The target is a transcriptional regulator of the Lrp/AsnC family from Pseudomonadota.

Target sequence: MDRKILQCLQHNARLSNADLAREVGLSPSACSRRVRDLEETGVIQRYAMLVDPVAAGMPVSVFINVALDKQVEQDLEAFETAIRALPEVMECYLMTGDSDYLLRVVASDVSAFKQFLMDQLTRIPGVANIRSSFALNQVKYLTALPLPE

Starting nanobody, numbered sequentially like the target: QVQLQESGGGLVQPGGSLRLSCAASGFTFEIYSMGWFRQAPGKEREFVAASASFIDSTNYADSVKGRFTISTDNAKNTVYLQMNSLNSGDTAVYYCAASSEILVRGRRLETYDYWGQGTQVTVSS

Co-folded model of the target and the binder:
């Protein structure tokens, strides 16, 4: 694994090949080949930039615990398909122990969040109970994985 | 502590009407889900009606649909059950229930955390 390449790119994906090669101690051609291999094998999944949600007009972030009807195991696929279609849902995890999901939803304000619950989330077949917790402050949000030495 | 107290039960003739009230204290009423259940002698407690005010959702048992109406007064922290066109099958002890979750349908007893003491409704000629 090209640990040093990943460290640099995780902190600044806009590095030129020349600057990256210099940082990791490789020739430009060797660096380019290693990056391409990481991309082709899927170790580098994609490149993205982060947007300040307040500046983008989406300051409300809510964590939602969703319980499904226990009698409907096939509802997992229907629920997950519906969730993938909802741009307000930033994250969705199947939680251990039960078929319950944890979601993070963003919205422009509380009224928009209420509307999302009424029109979208509670209308998904199989949704039985929800419990919402508003995120008051984002204390930490790290995207760079701590790579093993 | 969360407390629920039902009132408004009594004796009524077939075809008559009653309005049950459930006064709630110890929680923020409008974000809780509220329900009415009933238990006839010798039978299991059964679902009657439910309300999740935050999402403007109501749900009714088929046996009472069109005859019963659940409603709330957030200023008084009170949920009501208006019961019209009563028949002998409606005779039971009626219980108010509350949950801190948003219950989409609210039909299952185990999803409610808090229960009132019950009020008797008797329909007889």
């Amino acid at each position: 694994m090209d640990r040093k390449i990943l460290q640099c790119l995780q902190h600044n994906a806009r590095l030129s090949n020349a600057d990256l090669a210099r940082e990791v101690g490789l020739s430009p051609s060797a660096c380019s080949r290693r990056v391409r291999d990481l991309e082709e094998t899927g170790v580098i999944q994609r490149y993205a930039m982060l947007v300040d949600p307040v500046a983008a007009g989406m300051p409300v972030s809510v964590f939602i615990n969703v319980a499904l009807d226990k009698q409907v195991e096939q509802d997992l696929e229907a629920f997950e398909t519906a969730i993938r279609a909802l741009p307000e849902v930033m994250e969705c995890y199947l939680m251990t122990g039960d078929s319950d999901y944890l979601l993070r939803v963003v919205a422009s304000d509380v009224s928009a969040f209420k509307q999302f619950l009424m029109d979208q989330l509670t209308r998904i077949p199989g949704v039985a109970n929800i419990r919402s917790s508003f995120a008051l402050n984002q204390v930490k949000y790290l995207t760079a994985l701590p790579l093993p030495e | 502590q969360v407390q629920l107290q039902e009132s408004g039960g009594g004796l009524v003739q077939p075809g008559g009407s009653l309005r049950l009230s459930c006064a709630a204290s110890g929680f923020t009423f409008e974000i809780y889900s509220m329900g009415w259940f009933r238990q006839a002698p010798g039978k299991e407690r059964e679902f009657v009606a439910a309300s999740a005010s935050f999402i403007d959702s109501t749900n009714y048992a088929d046996s009472v649909k069109g005859r019963f109406t659940i409603s709330t007064d957030n200023a008084k922290n009170t949920v009501y059950l208006q019961m019209n066109s009563l028949n002998s099958g409606d005779t039971a002890v009626y219980y108010c229930a509350a949950s801190s979750e948003i219950l989409v349908r609210g039909r299952r007893l185990e999803t409610y955390d808090y229960w009132g003491q019950g009020t008797q409704v008797t329909v007889s000629s």

All structures here are computed, and every effect comes from scoring a predicted interface, not from a measurement.

The mutant F54M+R105H scores above the starting nanobody and becomes the reference. In CDR2, the flexible M54 lies against target K114 and L117 much as the aromatic F54 does. In CDR3, R105 forms a salt bridge with target D69 and a hydrogen bond to the backbone of target V127, whereas H105 makes no lasting contact. Those interactions appear dispensable, but the contacts do not explain the gain.

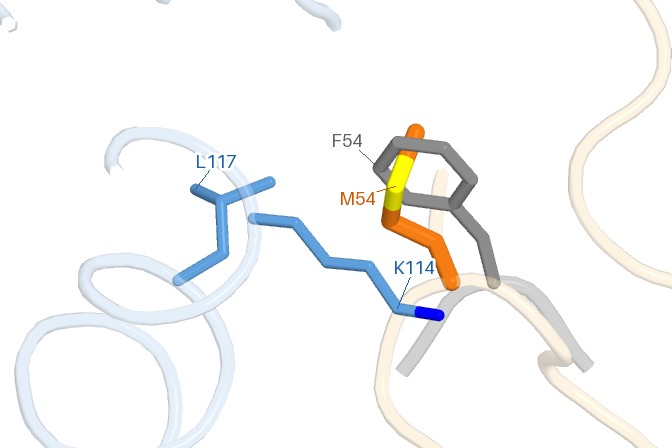
F54M beside target K114 and L117, with the old side chain in gray, the new one in orange and target residues in blue. In every panel, a dashed line is a polar contact in that particular model; the text goes by what most predictions agree on, which may be fewer bonds.

S100R+T111R scores below the reference. In CDR3, S100 donates or accepts a hydrogen bond at target R131, and T111 grazes target N129. The mutant has no reliable docked structure, so its new contacts are unknown. Two long, positive side chains near a target arginine may be hard to accommodate in this version of the loop.

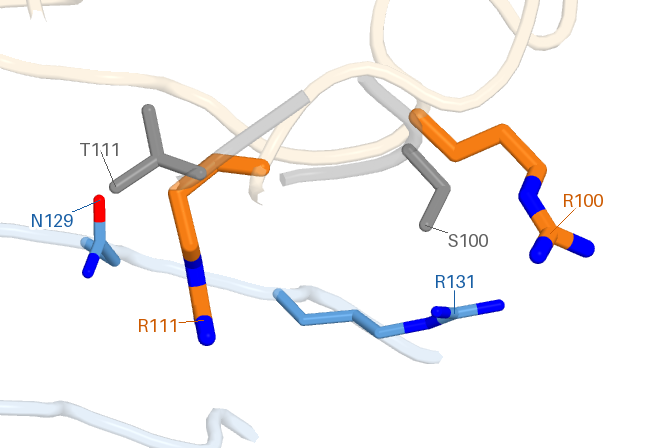
S100R and T111R with target N129 and R131.

I55W+D113S is predicted to weaken binding greatly. I55 in CDR2 rests on target L117, M118 and T122, a largely nonpolar helical patch, while D113 in CDR3 only brushes target R131. The mutant cannot be placed with confidence. Tryptophan may be too bulky for the patch, though removing a negative charge near R131 could also contribute.

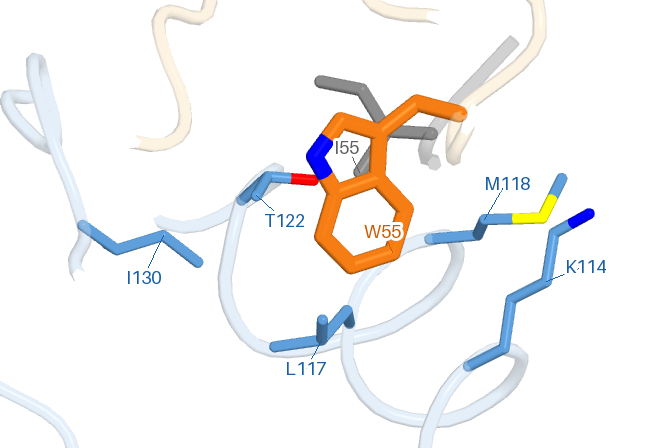
I55W laid onto the earlier design's pose, with target L117, M118 and T122.

M34S+T111R is inferior to the reference by the score. M34 in CDR1 has no stable contact with the target, T111 has little, and the mutant's placement is again uncertain. A methionine at this position usually points into the nanobody core, so a small polar serine might loosen the support for the loops.

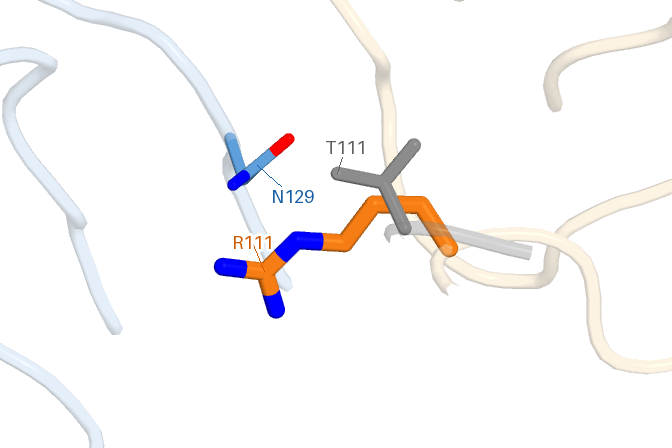
T111R beside target N129.

M54L+S100K+R107N also scores below the reference. It puts a branched leucine where methionine meets target K114 and L117, replaces the serine that hydrogen-bonds to target R131, and removes a CDR3 charge that has no steady partner. No dependable binding geometry emerges, leaving the cause unresolved.

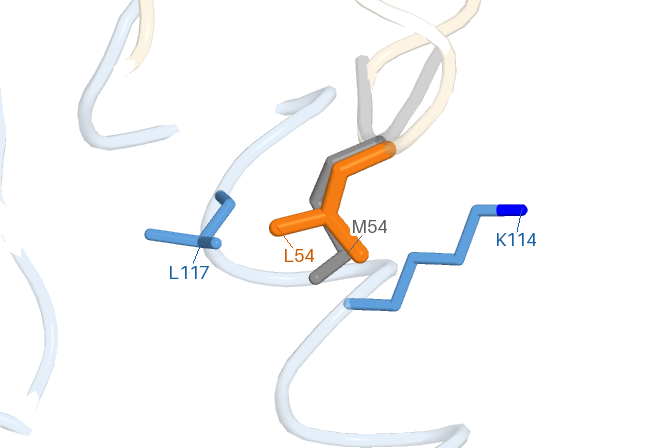
M54L laid onto the earlier design's pose, with target K114 and L117.

M54L+R107N+T111E is predicted to weaken binding. S100 is intact this time and an acid replaces the threonine near target N129, yet the docking remains uncertain. The shared changes, M54L and R107N, come under suspicion. Leucine may fit the target helix less well than methionine, but neither change is tested alone.

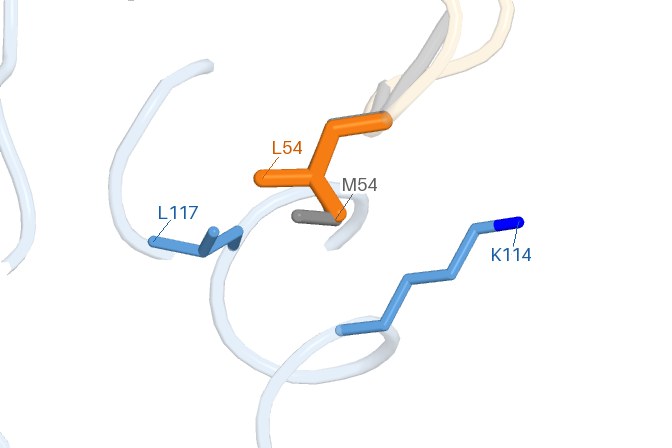
M54L near target K114 and L117, superimposed on the earlier design's pose.

L103V+T111R is superior by the score, and both changes pass into the reference. In CDR3, L103 leans on target N129, while the shorter V103 only skims target A128 and N129. R111 now lies against N129 and hydrogen-bonds to the backbone of target D98, a reach that threonine lacks. Both earlier mutants with T111R retain L103, so trimming that side chain may make room for the arginine.

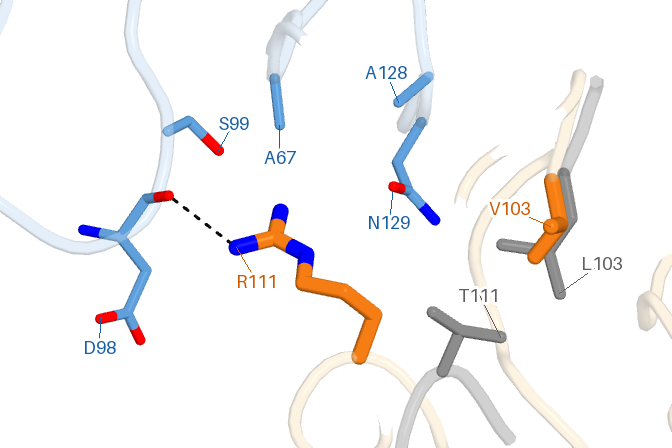
T111R and L103V with target D98, A128 and N129.

Y32E+S100R scores above this reference and replaces it. Position 32 in CDR1 stays clear of the target with either residue. R100 trades the serine's hydrogen bond for packing against target R131, despite their like charges. Arginines can stack their flat ends, and the acid at binder position 101 may ease the repulsion. The reference now holds both S100R and T111R, which scored poorly as a pair earlier, so their effect depends on the surrounding sequence.

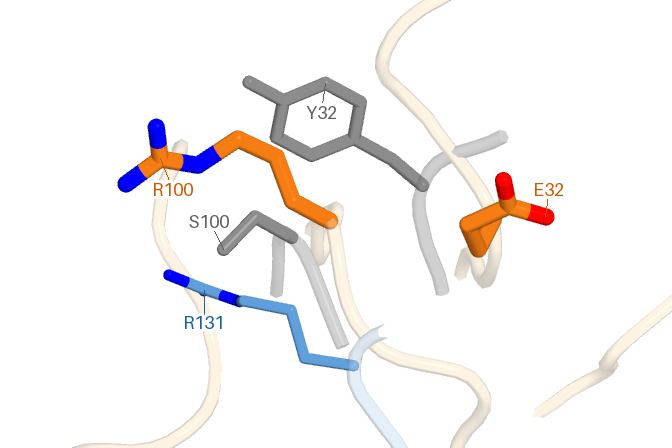
S100R and Y32E, with target R131.

E101D+R107D+D113A, all in CDR3, is predicted to strengthen binding and becomes the reference. D101 keeps the glutamate's hydrogen bond to target N129 and salt bridge with target R131, and its packing shifts from target I130 and R131 to N129 and R131. Positions 107 and 113 have no steady target contact before or after.

The interface rearranges around these changes. Binder I102 and V104 gain packing on target I130, and binder D56 gains a salt bridge with target K114. Binder H105 and G106 lose backbone hydrogen bonds to target A128, and binder R111 leaves the target D98 backbone and is now paired with target D69. The shorter acid may seat the loop more snugly on the target strand, although the three changes cannot be separated.

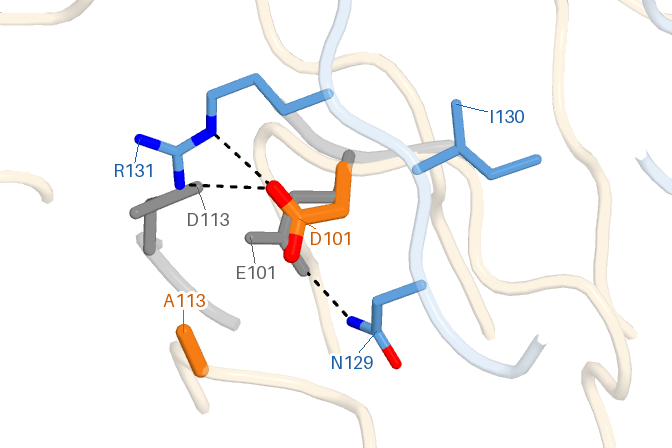
E101D and D113A with target N129, I130 and R131.

D101E+R111T, which restores two starting residues, scores far below the reference. E101 still hydrogen-bonds to target N129 but forms no salt bridge with target R131. R111 bridges to target D69, lies along target A128 and N129, and makes a backbone hydrogen bond with N129, whereas T111 hardly reaches N129. Binder V104 also loses target I130. Losing two charge pairs at once plausibly explains the drop.

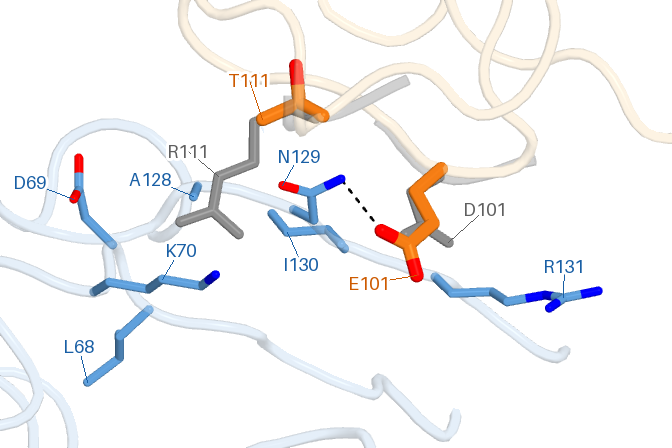
D101E and R111T with target D69, A128, N129 and R131.

R100G+D101E+V103N is far inferior by the score. Glycine gives up the packing on target R131. E101 retains the salt bridge there but loses the hydrogen bond to target N129, which N103 now makes instead. Elsewhere, binder D56 parts from target K114, binder V104 from target I130, and binder R111 from its salt bridge with target D69. Such scattered losses suggest a shifted interface that one new hydrogen bond cannot offset.

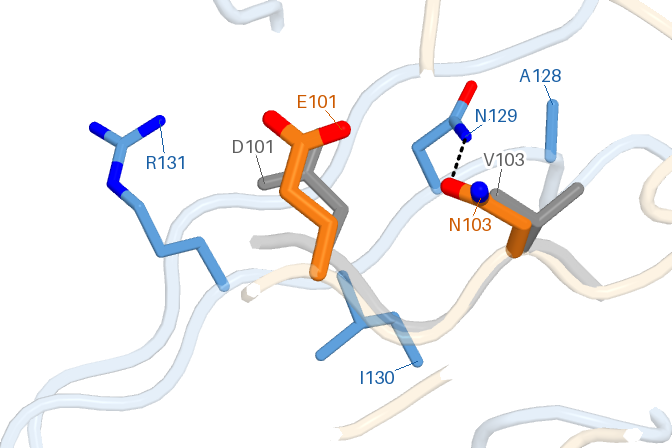
D101E and V103N with target N129, I130 and R131.

For S53A+I102V+R111P, predicted binding is much weaker. Position 53 in CDR2 remains out of contact, and V102 preserves both the backbone hydrogen bond and the packing with target I130. Proline, with neither a charge nor a backbone NH, keeps only the packing on target N129 from the contacts of R111. Binder R108 also loses its salt bridge with target D69, and binder V104 loses target I130. Binder H105 picks up hydrogen bonds to target D69, V127 and A128, apparently too little to compensate. The contacts point mainly to R111P, without isolating it.

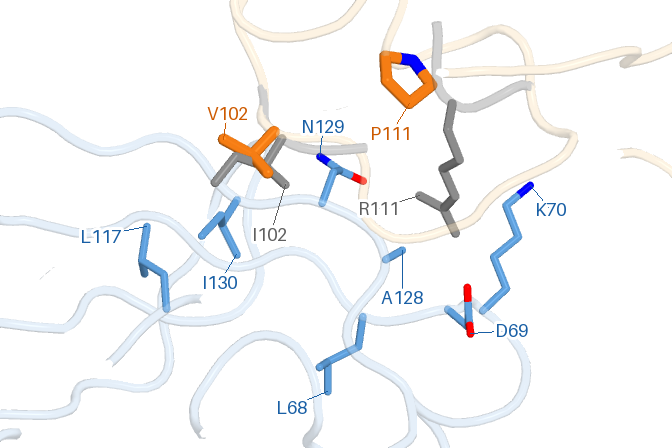
R111P and I102V with target D69, A128, N129 and I130.

S53T+I55L+V104I scores below the reference. T53, like serine, stays off the target. L55 touches only target T122, losing the contacts of isoleucine with target L117 and M118. I104 keeps the backbone hydrogen bond to target A128 and the packing on target T122, V127 and A128, but no longer meets target I130. These sites seem to depend on side-chain shape as well as hydrophobicity.

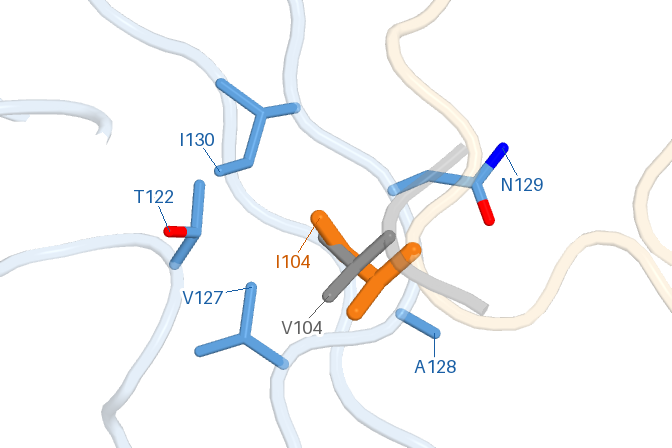
V104I with target T122, V127, A128 and I130.

D56Q+V104G is predicted to weaken binding sharply, and it yields no trustworthy complex. Neutral glutamine cannot replace the salt bridge from D56 to target K114. Glycine removes the side chain that sits among target T122, V127, A128 and I130, and it may also loosen the backbone that pairs with A128. Either change could account for the loss.

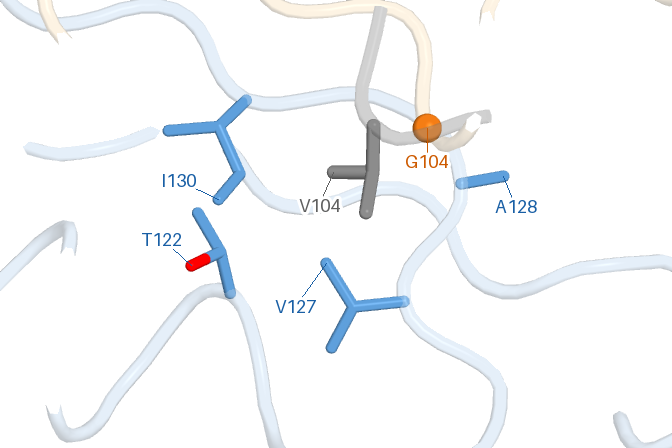
V104G with target T122, V127, A128 and I130.

D101E+R111Y scores far below the reference. Tyrosine covers target A128 and N129 as arginine does, but the salt bridge to target D69 and the backbone hydrogen bond to N129 disappear. E101 again lacks the salt bridge with target R131, and binder V104 loses target I130. Bulk at position 111 seems insufficient, at least alongside D101E.

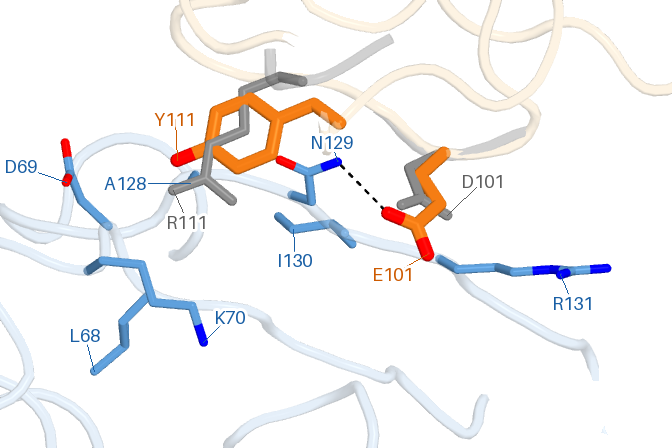
R111Y and D101E with target D69, A128, N129 and R131.

The best design overall is the reference carrying Y32E+F54M+S100R+E101D+L103V+R105H+R107D+T111R+D113A. It scores far above the starting nanobody, and its interface is predicted with confidence.

Final sequence: QVQLQESGGGLVQPGGSLRLSCAASGFTFEIESMGWFRQAPGKEREFVAASASMIDSTNYADSVKGRFTISTDNAKNTVYLQMNSLNSGDTAVYYCAASRDIVVHGDRLERYAYWGQGTQVTVSS

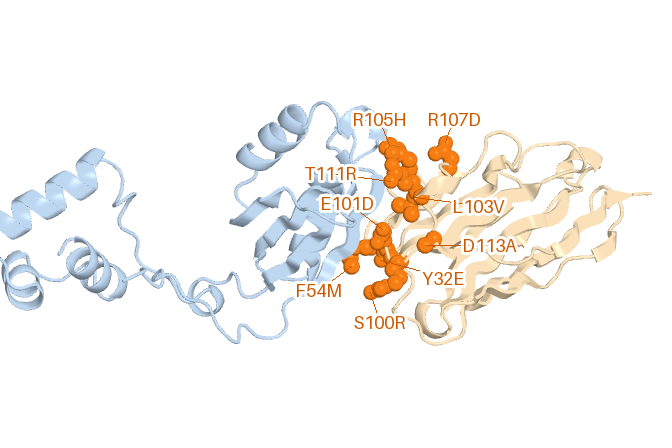
The final complex, with the target in pale blue, the binder in pale orange and side chains that differ from the start as orange spheres.

The predictions favor a binder whose CDR3 pairs with the target strand from A128 to R131 while CDR2 covers the neighboring helix. Binder I102 and V104 supply backbone hydrogen bonds to target I130 and A128, and a compact valine at 104 fits among target T122, V127, A128 and I130. On the helix, the preferred residues are M54 against target L117 and I55 against target L117, M118 and T122.

Charge pairs surround this nonpolar center. The predictions favor a short acid at binder 101 for target N129 and R131, an acid at 56 for target K114, and arginines at 108 and 111 for target D69. Arginine also suits position 100, but both it and R111 appear only in improved designs that have the smaller V103.

Since every mutant combines changes, the warnings for single positions are inferences. The predictions disfavor leucine at 54, leucine or tryptophan at 55, glycine or isoleucine at 104, and loss of the charge at 56. Once the CDR3 charge pairs are in place, they also argue against lengthening D101 or exchanging R111 for a neutral residue.